Biochemist: This site on a bacterial ester cyclase is mostly strands, with greasy side chains lying among charged ones. How does a 91-residue helical minibinder cover such a surface without stranding polar groups away from water?

The target: MRAGFPDIQWTLDEMIAENDRVTACFTMRGTHQGSSFGVPATGKNIKVSAVNFYRFSEEKLREERGQPDLSNLLEQIGGIPA

The starting binder: NNEAFLTPEEREREIERTARLALKLLRHSLRQLRNLLENGDPDVSKDDMRNMYGQAKAMYDWIKRKYGRFLPRELERAKRVLAELKAMLAQ

Here is the predicted structure of the unmutated complex.
Amino acid sequence: MRAGFPDIQWTLDEMIAENDRVTACFTMRGTHQGSSFGVPATGKNIKVSAVNFYRFSEEKLREERGQPDLSNLLEQIGGIPA
Amino acid sequence: NNEAFLTPEEREREIERTARLALKLLRHSLRQLRNLLENGDPDVSKDDMRNMYGQAKAMYDWIKRKYGRFLPRELERAKRVLAELKAMLAQ
């Protein structure tokens, strides 16, 4: 992600909190301006969803897990067949 | 809808609880990013740190929009930290 998309921008679309857990839904946008996943720069604009999960215990963050839609990203830049 | 089932007091407490949890997450993210910028990590590139900044900024914007009336001083402090981290990333 880092090498190919130097202009990445994020928006937070939704945050749901219940008890000690938070789920945050983001949209990532950028331009494919460098090699990523073995695919040379294409100049294509990308728009990819990601969901992050968080859990607190004793006022500290104990768990953090991200779920970016990597297959959708690869389809957008031509790294796998559509 | 939930408004019809909650008293005004219950609704306010739930909103405040959610705002506090979201701010706690934002503060954690800012501390993590500051530590990476100050100390480095061989597994974390500068582009990774720019990505973390972008997510923290998005989180700040969302919290301010939804809950700004509950935590104005805490959000002002977070805004200053974001400005500092942005400046560090530009170097």

Structural biologist: Every structure and change in binding here is computed, not measured. Each trial makes replacements in the best binder so far, the incumbent.

Biochemist: Trial 1 is G54→F, A58→F and R65→W. A58 rests on target W10, T11 and F26, while G54 grazes W10 and R65 grazes L12. Does the variant retain less predicted affinity than the start?

Structural biologist: Yes, far less. No reliable binding arrangement emerges. Three bulky rings may crowd the second helix off the target.

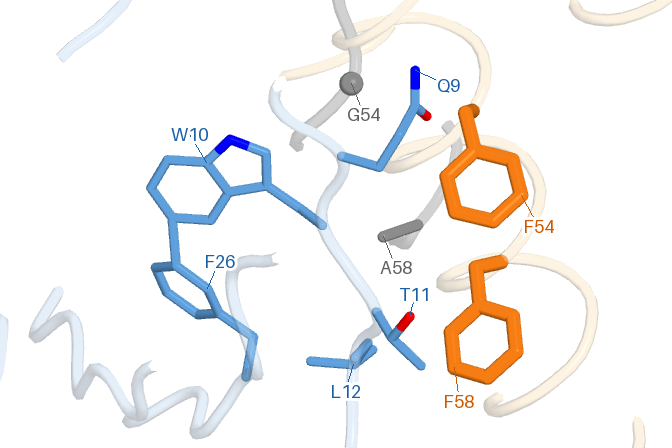
Binder A58→F and G54→F by target W10, T11 and F26, with old side chains gray, new ones orange and target residues blue. Throughout, dashed lines are the polar contacts of just the one model drawn; the discussion ignores those that don't recur across predictions.

Biochemist: Trial 2 pairs A58→M with L25→K, whose leucine touches target V22, Y54 and F56. Does predicted affinity improve?

Structural biologist: No, it drops sharply, and the binder's placement is uncertain. A buried charge or crowding at 58 could be responsible.

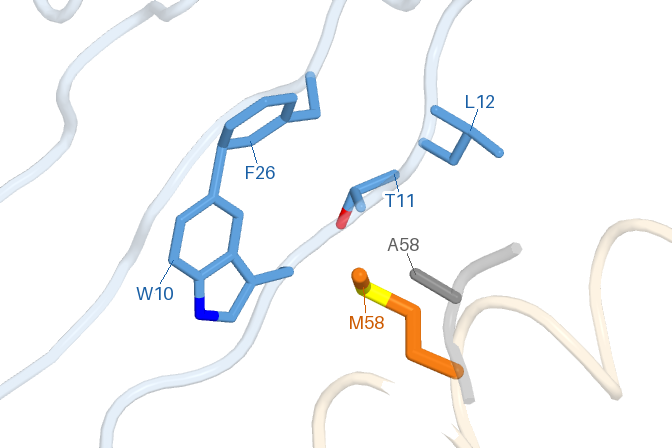
Binder A58→M by target W10, T11 and F26.

Biochemist: Trial 3 combines A58→F with S45→D, at a loop position lacking stable target contact. Variant and incumbent bind about equally: true or false?

Structural biologist: False; predicted binding is far worse, with no convincing complex. The interfacial phenylalanine is the likelier culprit, though it is not isolated.

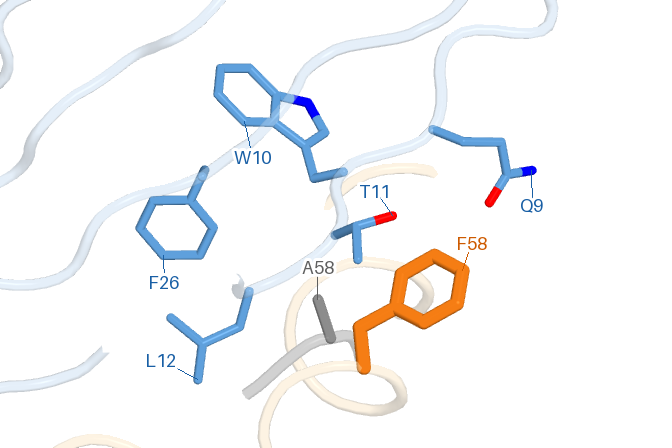
Binder A58→F by target W10, L12 and F26.

Biochemist: Trial 4 is K24→L and W62→Y. K24 touches target F56 and forms a salt bridge with E59; W62 covers target L12, E14 and M15. How does the variant compare?

Structural biologist: It outperforms the incumbent in predicted affinity, so both replacements stay. L24 lies against F56 and E59. Y62 keeps tryptophan's partners, adds target D13 and hydrogen-bonds to the M15 backbone, while binder Q55 leaves target F26. The new bond may help, but either replacement could supply the gain.

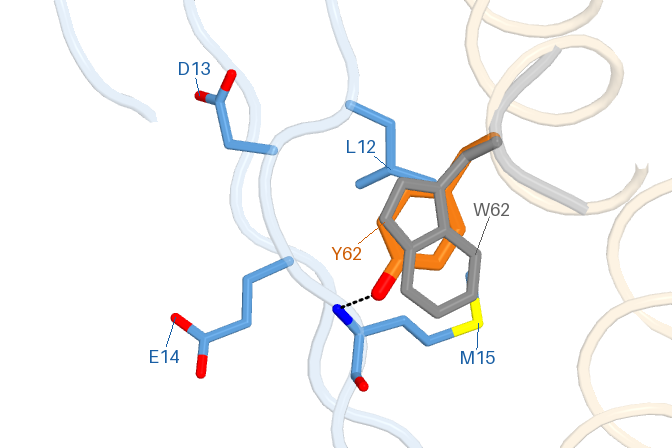
Binder W62→Y along target L12 through M15.

Biochemist: Trial 5 makes A22→F, M59→I and P72→R. A22 touches target M15, M59 touches target F26, and P72 has no steady partner. Do we lose affinity?

Structural biologist: No, we are predicted to gain it, and all three carry forward. F22 spans target M15, I16, A17 and V22; I59 meets target L12 and F26; R72 stays unengaged. Binder Q55 regains F26, and binder T18 loses A17. Broader hydrophobic burial plausibly explains the gain.

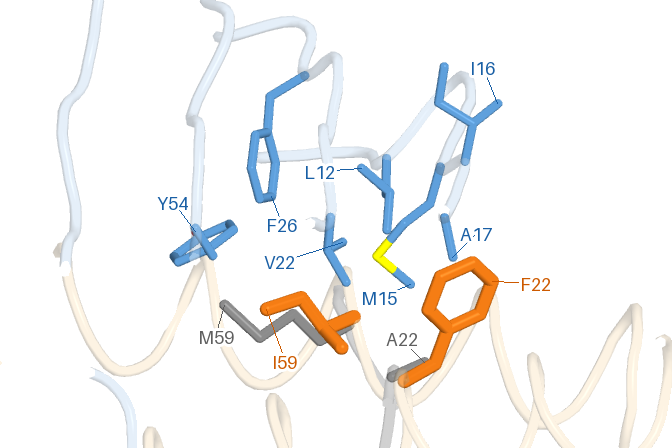
Binder A22→F and M59→I by target L12, M15, V22 and F26.

Biochemist: Trial 6 is L24→H, Q55→S and A58→H. L24 touches target F56 and E59; the other two share W10 and F26. Is this a weaker binder?

Structural biologist: Yes, much weaker in prediction. H24 keeps its partners, but S55 meets only W10, with a hydrogen bond, and H58 only target T11. Binder N51 also loses W10. Packing around the target's aromatic rings seems to suffer.

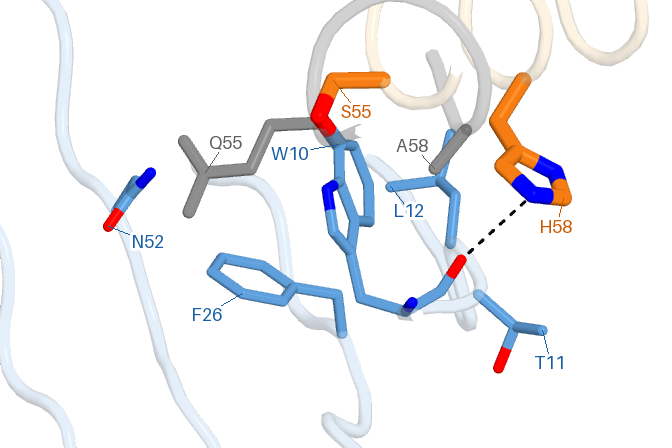
Binder A58→H and Q55→S by target W10, T11 and F26.

Biochemist: Trial 7 is L21→K and H28→L. L21 contacts target V22 and F56, and H28 contacts target L61. Does the variant retain less affinity?

Structural biologist: No, predicted affinity is about the same, so the incumbent stays. K21 touches target A17 and hydrogen-bonds to the N19 backbone; L28 covers target E59, K60 and L61. New contacts may simply offset lost ones.

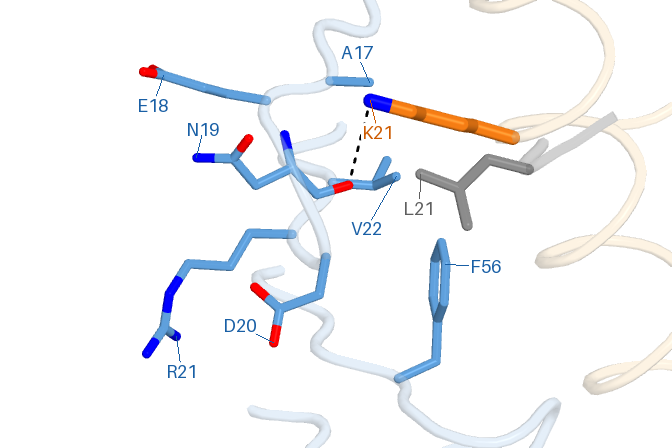
Binder L21→K by target A17, N19 and F56.

Biochemist: Trial 8 is L21→Y, L24→M and Q55→Y. Both leucines touch target F56, and Q55 touches W10 and F26. Does affinity improve?

Structural biologist: No, predicted affinity drops. Y21 keeps leucine's partners and adds target N19 and D20, while M24's contacts are unchanged. Y55 hydrogen-bonds to target Y54 but leaves W10, and binder A58 loses F26. Bulk at 55 may disturb that patch.

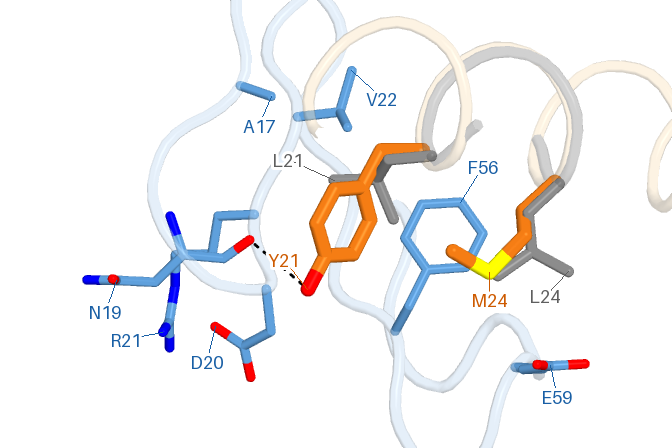
Binder L21→Y and L24→M by target N19, F56 and E59.

Biochemist: Trial 9 combines L21→K and H28→L with S29→K, whose serine has no steady target contact. Variant and incumbent bind about equally: true or false?

Structural biologist: False; the variant is predicted to bind better and becomes the incumbent. K29 forms a salt bridge with target E64. K21 bonds to the target's N19 backbone, L28 covers target F56 and E59 through L61, and binder Q55 hydrogen-bonds to target N52. Only S29→K separates this from trial 7, so it earns the credit in this background, probably through charge pairing.

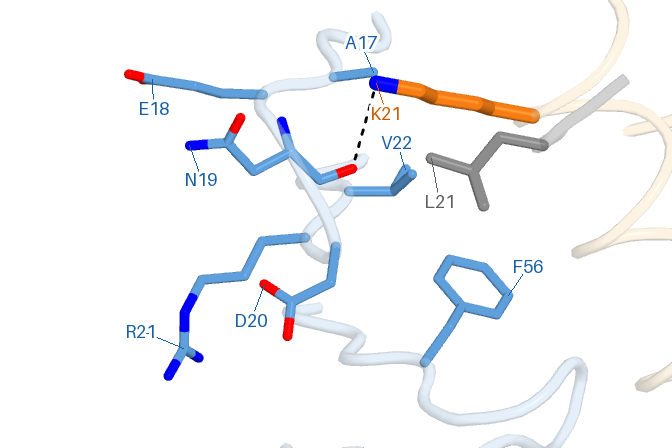
Binder L21→K by target N19, V22 and F56.

Biochemist: Trial 10 is L25→D, G54→V and I59→N. L25 touches target Y54 and F56, G54 grazes W10, and I59 touches L12 and F26. How does it compare?

Structural biologist: Its predicted affinity falls far short, without a dependable complex. Polar groups probably shed water here without finding compensating partners.

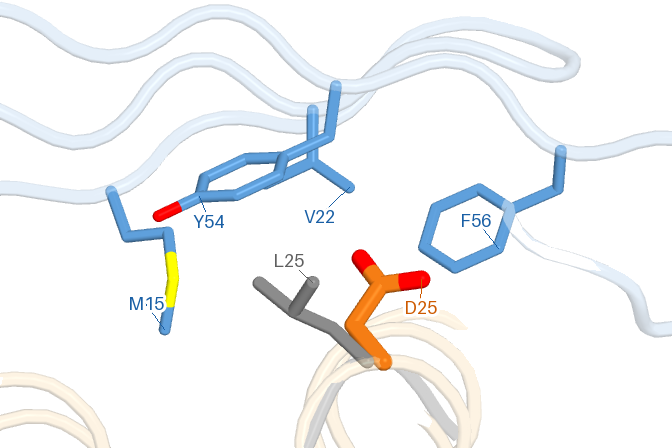
Binder L25→D, laid onto the incumbent's pose, by target Y54 and F56.

Biochemist: Trial 11 makes Q55→F, A58→W and I59→Y, all at positions touching target F26. Do we lose affinity?

Structural biologist: Yes, computed affinity falls steeply, and no clear placement emerges. Three added rings likely overfill the space around F26.

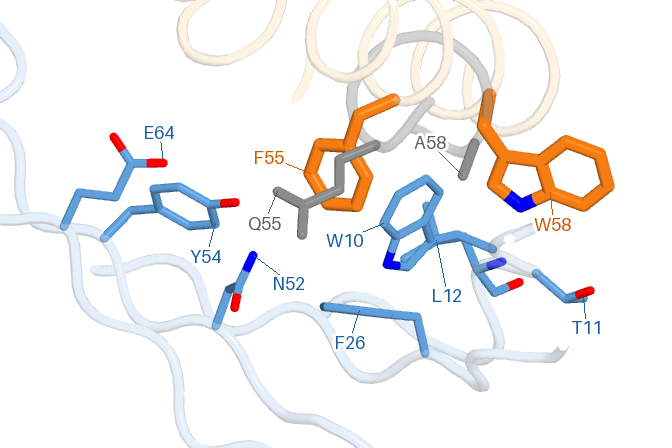
Binder A58→W and Q55→F by target W10, F26 and N52.

Biochemist: Trial 12 is F22→V, Q55→Y and A58→W. F22 covers the target's M15 patch, and the others touch W10 and F26. Is this binder weaker?

Structural biologist: Yes, far weaker as modelled, with no trustworthy arrangement. It may underfill one patch and overfill the other.

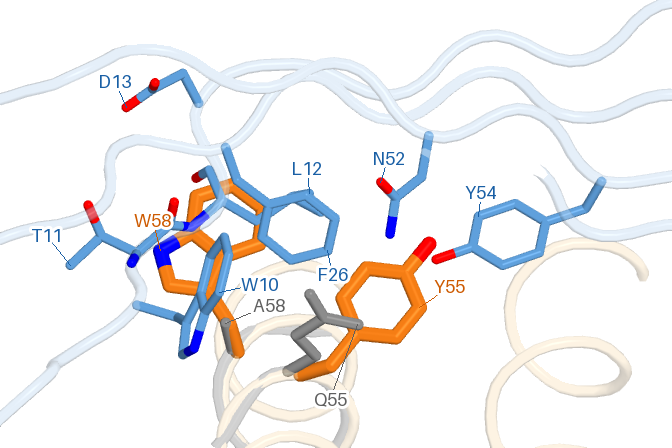
Binder A58→W and Q55→Y, laid onto the incumbent's pose, by target W10 and F26.

Biochemist: Trial 13 is F22→L, L28→D and N51→R. L28 covers target F56 and E59 through L61; N51 hydrogen-bonds to target W10. Does it retain less affinity?

Structural biologist: Yes, far less in prediction. L22 keeps only target M15, D28 only L61, and R51 touches W10 without the bond. Binder Y62 also loses its backbone bond. Thinner packing, and a carboxylate near target E59, could both hurt.

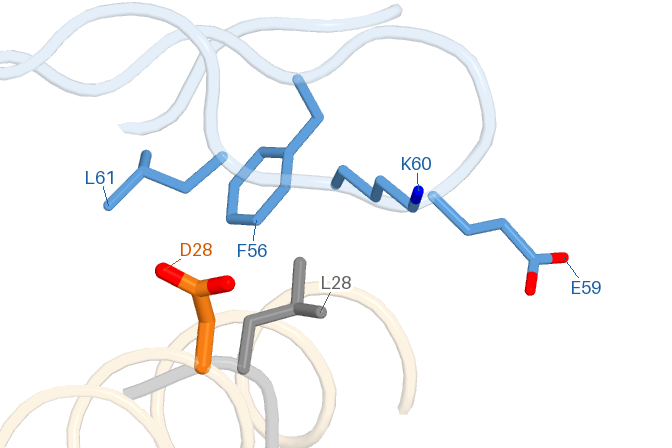
Binder L28→D by target F56, E59, K60 and L61.

Biochemist: Trial 14 is F22→Y, L25→K and D47→K. The old residues touch the target's M15 patch, Y54 and F56, and R2, respectively. Does affinity improve?

Structural biologist: No, predicted affinity drops heavily, leaving the complex unresolved. K25 may bury a charge, and K47 may repel R2.

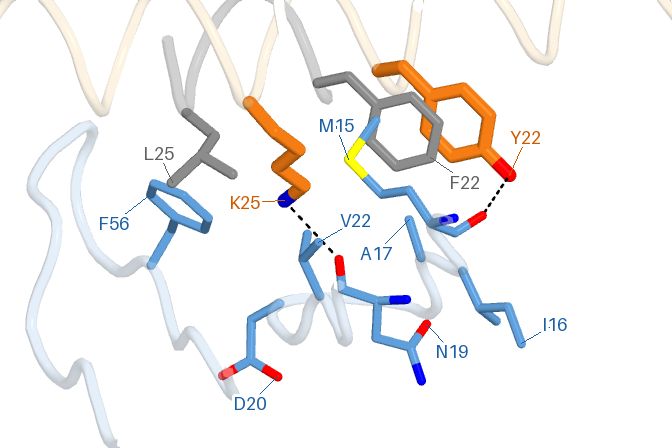
Binder F22→Y and L25→K by target M15, V22 and F56.

Biochemist: Trial 15 is F22→D, D47→L and Y62→T. F22 and Y62 share target M15, and D47 meets R2. About equal binding: true or false?

Structural biologist: False; predicted binding is far worse. L47 still touches R2, but D22 keeps only M15, and T62 only target L12, bonding to its backbone. Losing two broad rings probably outweighs that bond.

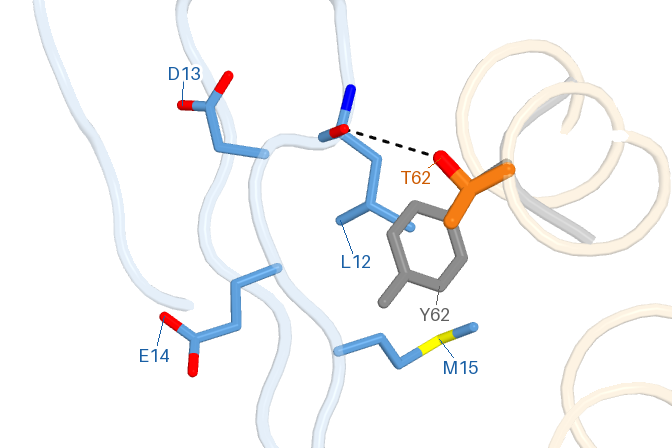
Binder Y62→T along target L12 through M15.

Biochemist: Trial 16 is K21→S, F22→I and A58→V, at positions whose target partners include N19, M15 and W10, respectively. How does it compare?

Structural biologist: It falls far below the incumbent in predicted affinity. S21 only skims the target, I22 keeps just M15, and V58 trades target T11 and F26 for L12. Binder N51 loses its W10 bond. Even valine may be too large at 58, though the other replacements also shed contacts.

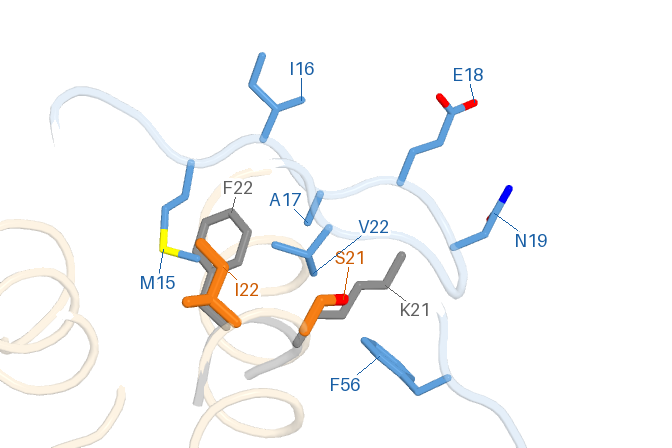
Binder F22→I and K21→S by target M15, A17 and N19.

Biochemist: Trial 17 makes F22→L, L28→F and A58→T, at positions facing target M15, L61 and W10, respectively. Do we lose affinity?

Structural biologist: Yes, the predicted loss is large. T58 hydrogen-bonds to the target backbone at W10 and L12, but L22 reaches only target M15 and V22, and F28 only L61. The bonds apparently cannot repay the lost packing.

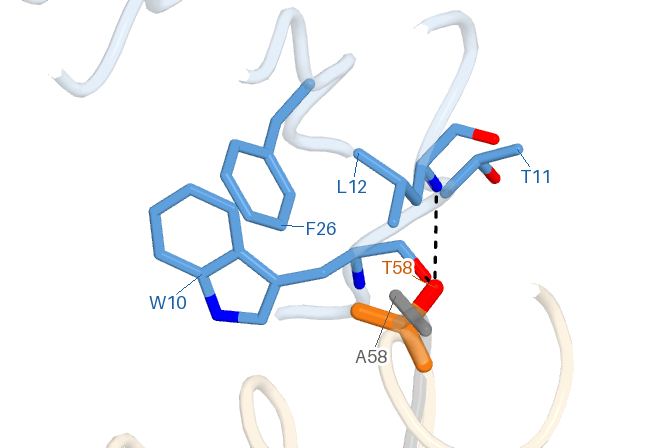
Binder A58→T by target W10, L12 and F26.

Biochemist: Trial 18 is F22→W, L25→K and I59→E, whose old side chains meet target M15, F56 and F26, among others. Is this binder weaker?

Structural biologist: Yes, much weaker by prediction, with no credible placement. Two charges facing greasy surfaces are a likely cause.

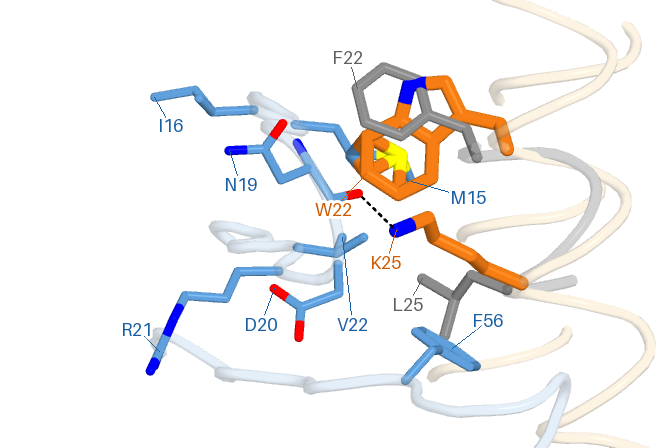
Binder F22→W and L25→K by target M15, V22 and F56.

Biochemist: Trial 19 is L24→Y, Q55→H and A58→Y. L24 touches target F56 and E59; the others share W10 and F26. Does it retain less affinity?

Structural biologist: Yes, far less as computed, and its position on the target is uncertain. Crowding at 58 is again plausible.

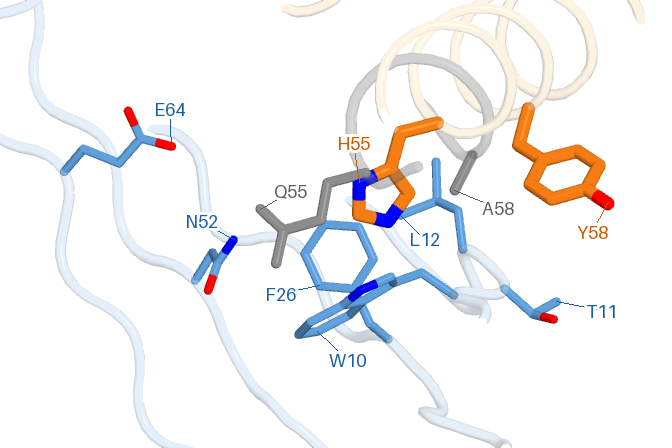
Binder A58→Y and Q55→H by target W10, F26 and N52.

Biochemist: Which design is best overall?

Structural biologist: The trial 9 design, predicted to bind far better than the start, with a confidently modelled interface. It carries L21→K, A22→F, K24→L, H28→L, S29→K, M59→I, W62→Y and P72→R.

Its sequence: NNEAFLTPEEREREIERTARKFLLLLRLKLRQLRNLLENGDPDVSKDDMRNMYGQAKAIYDYIKRKYGRFLRRELERAKRVLAELKAMLAQ

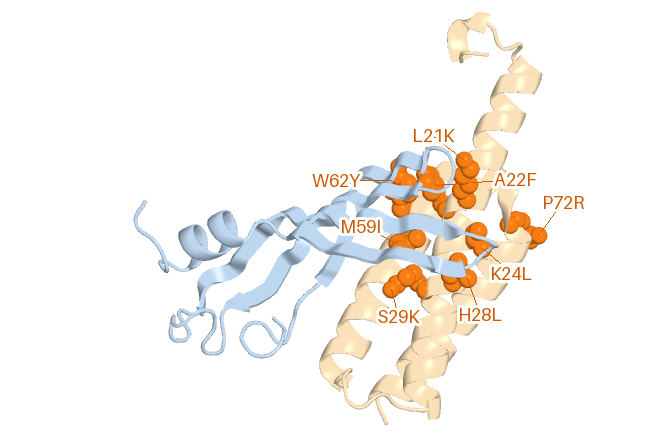
The final complex, with the target pale blue, the binder pale orange and side chains that differ from the start as orange spheres.

Biochemist: What does this target want from a binder?

Structural biologist: On the first helix, the predictions favor phenylalanine at 22 over the target's M15 patch, leucines at 24, 25 and 28 around target F56, and lysine at 29 opposite target E64. On the second, they favor N51 and Q55 as hydrogen-bonding partners for target W10 and N52, a small alanine at 58, hydrophobic I59 against target L12 and F26, and Y62 reaching the target's M15 backbone.

They disfavor enlarging 58, shrinking 22, placing rings at 55, and putting charge at 25 or 59. Those replacements always come with others, so each warning is an inference from a recurring pattern.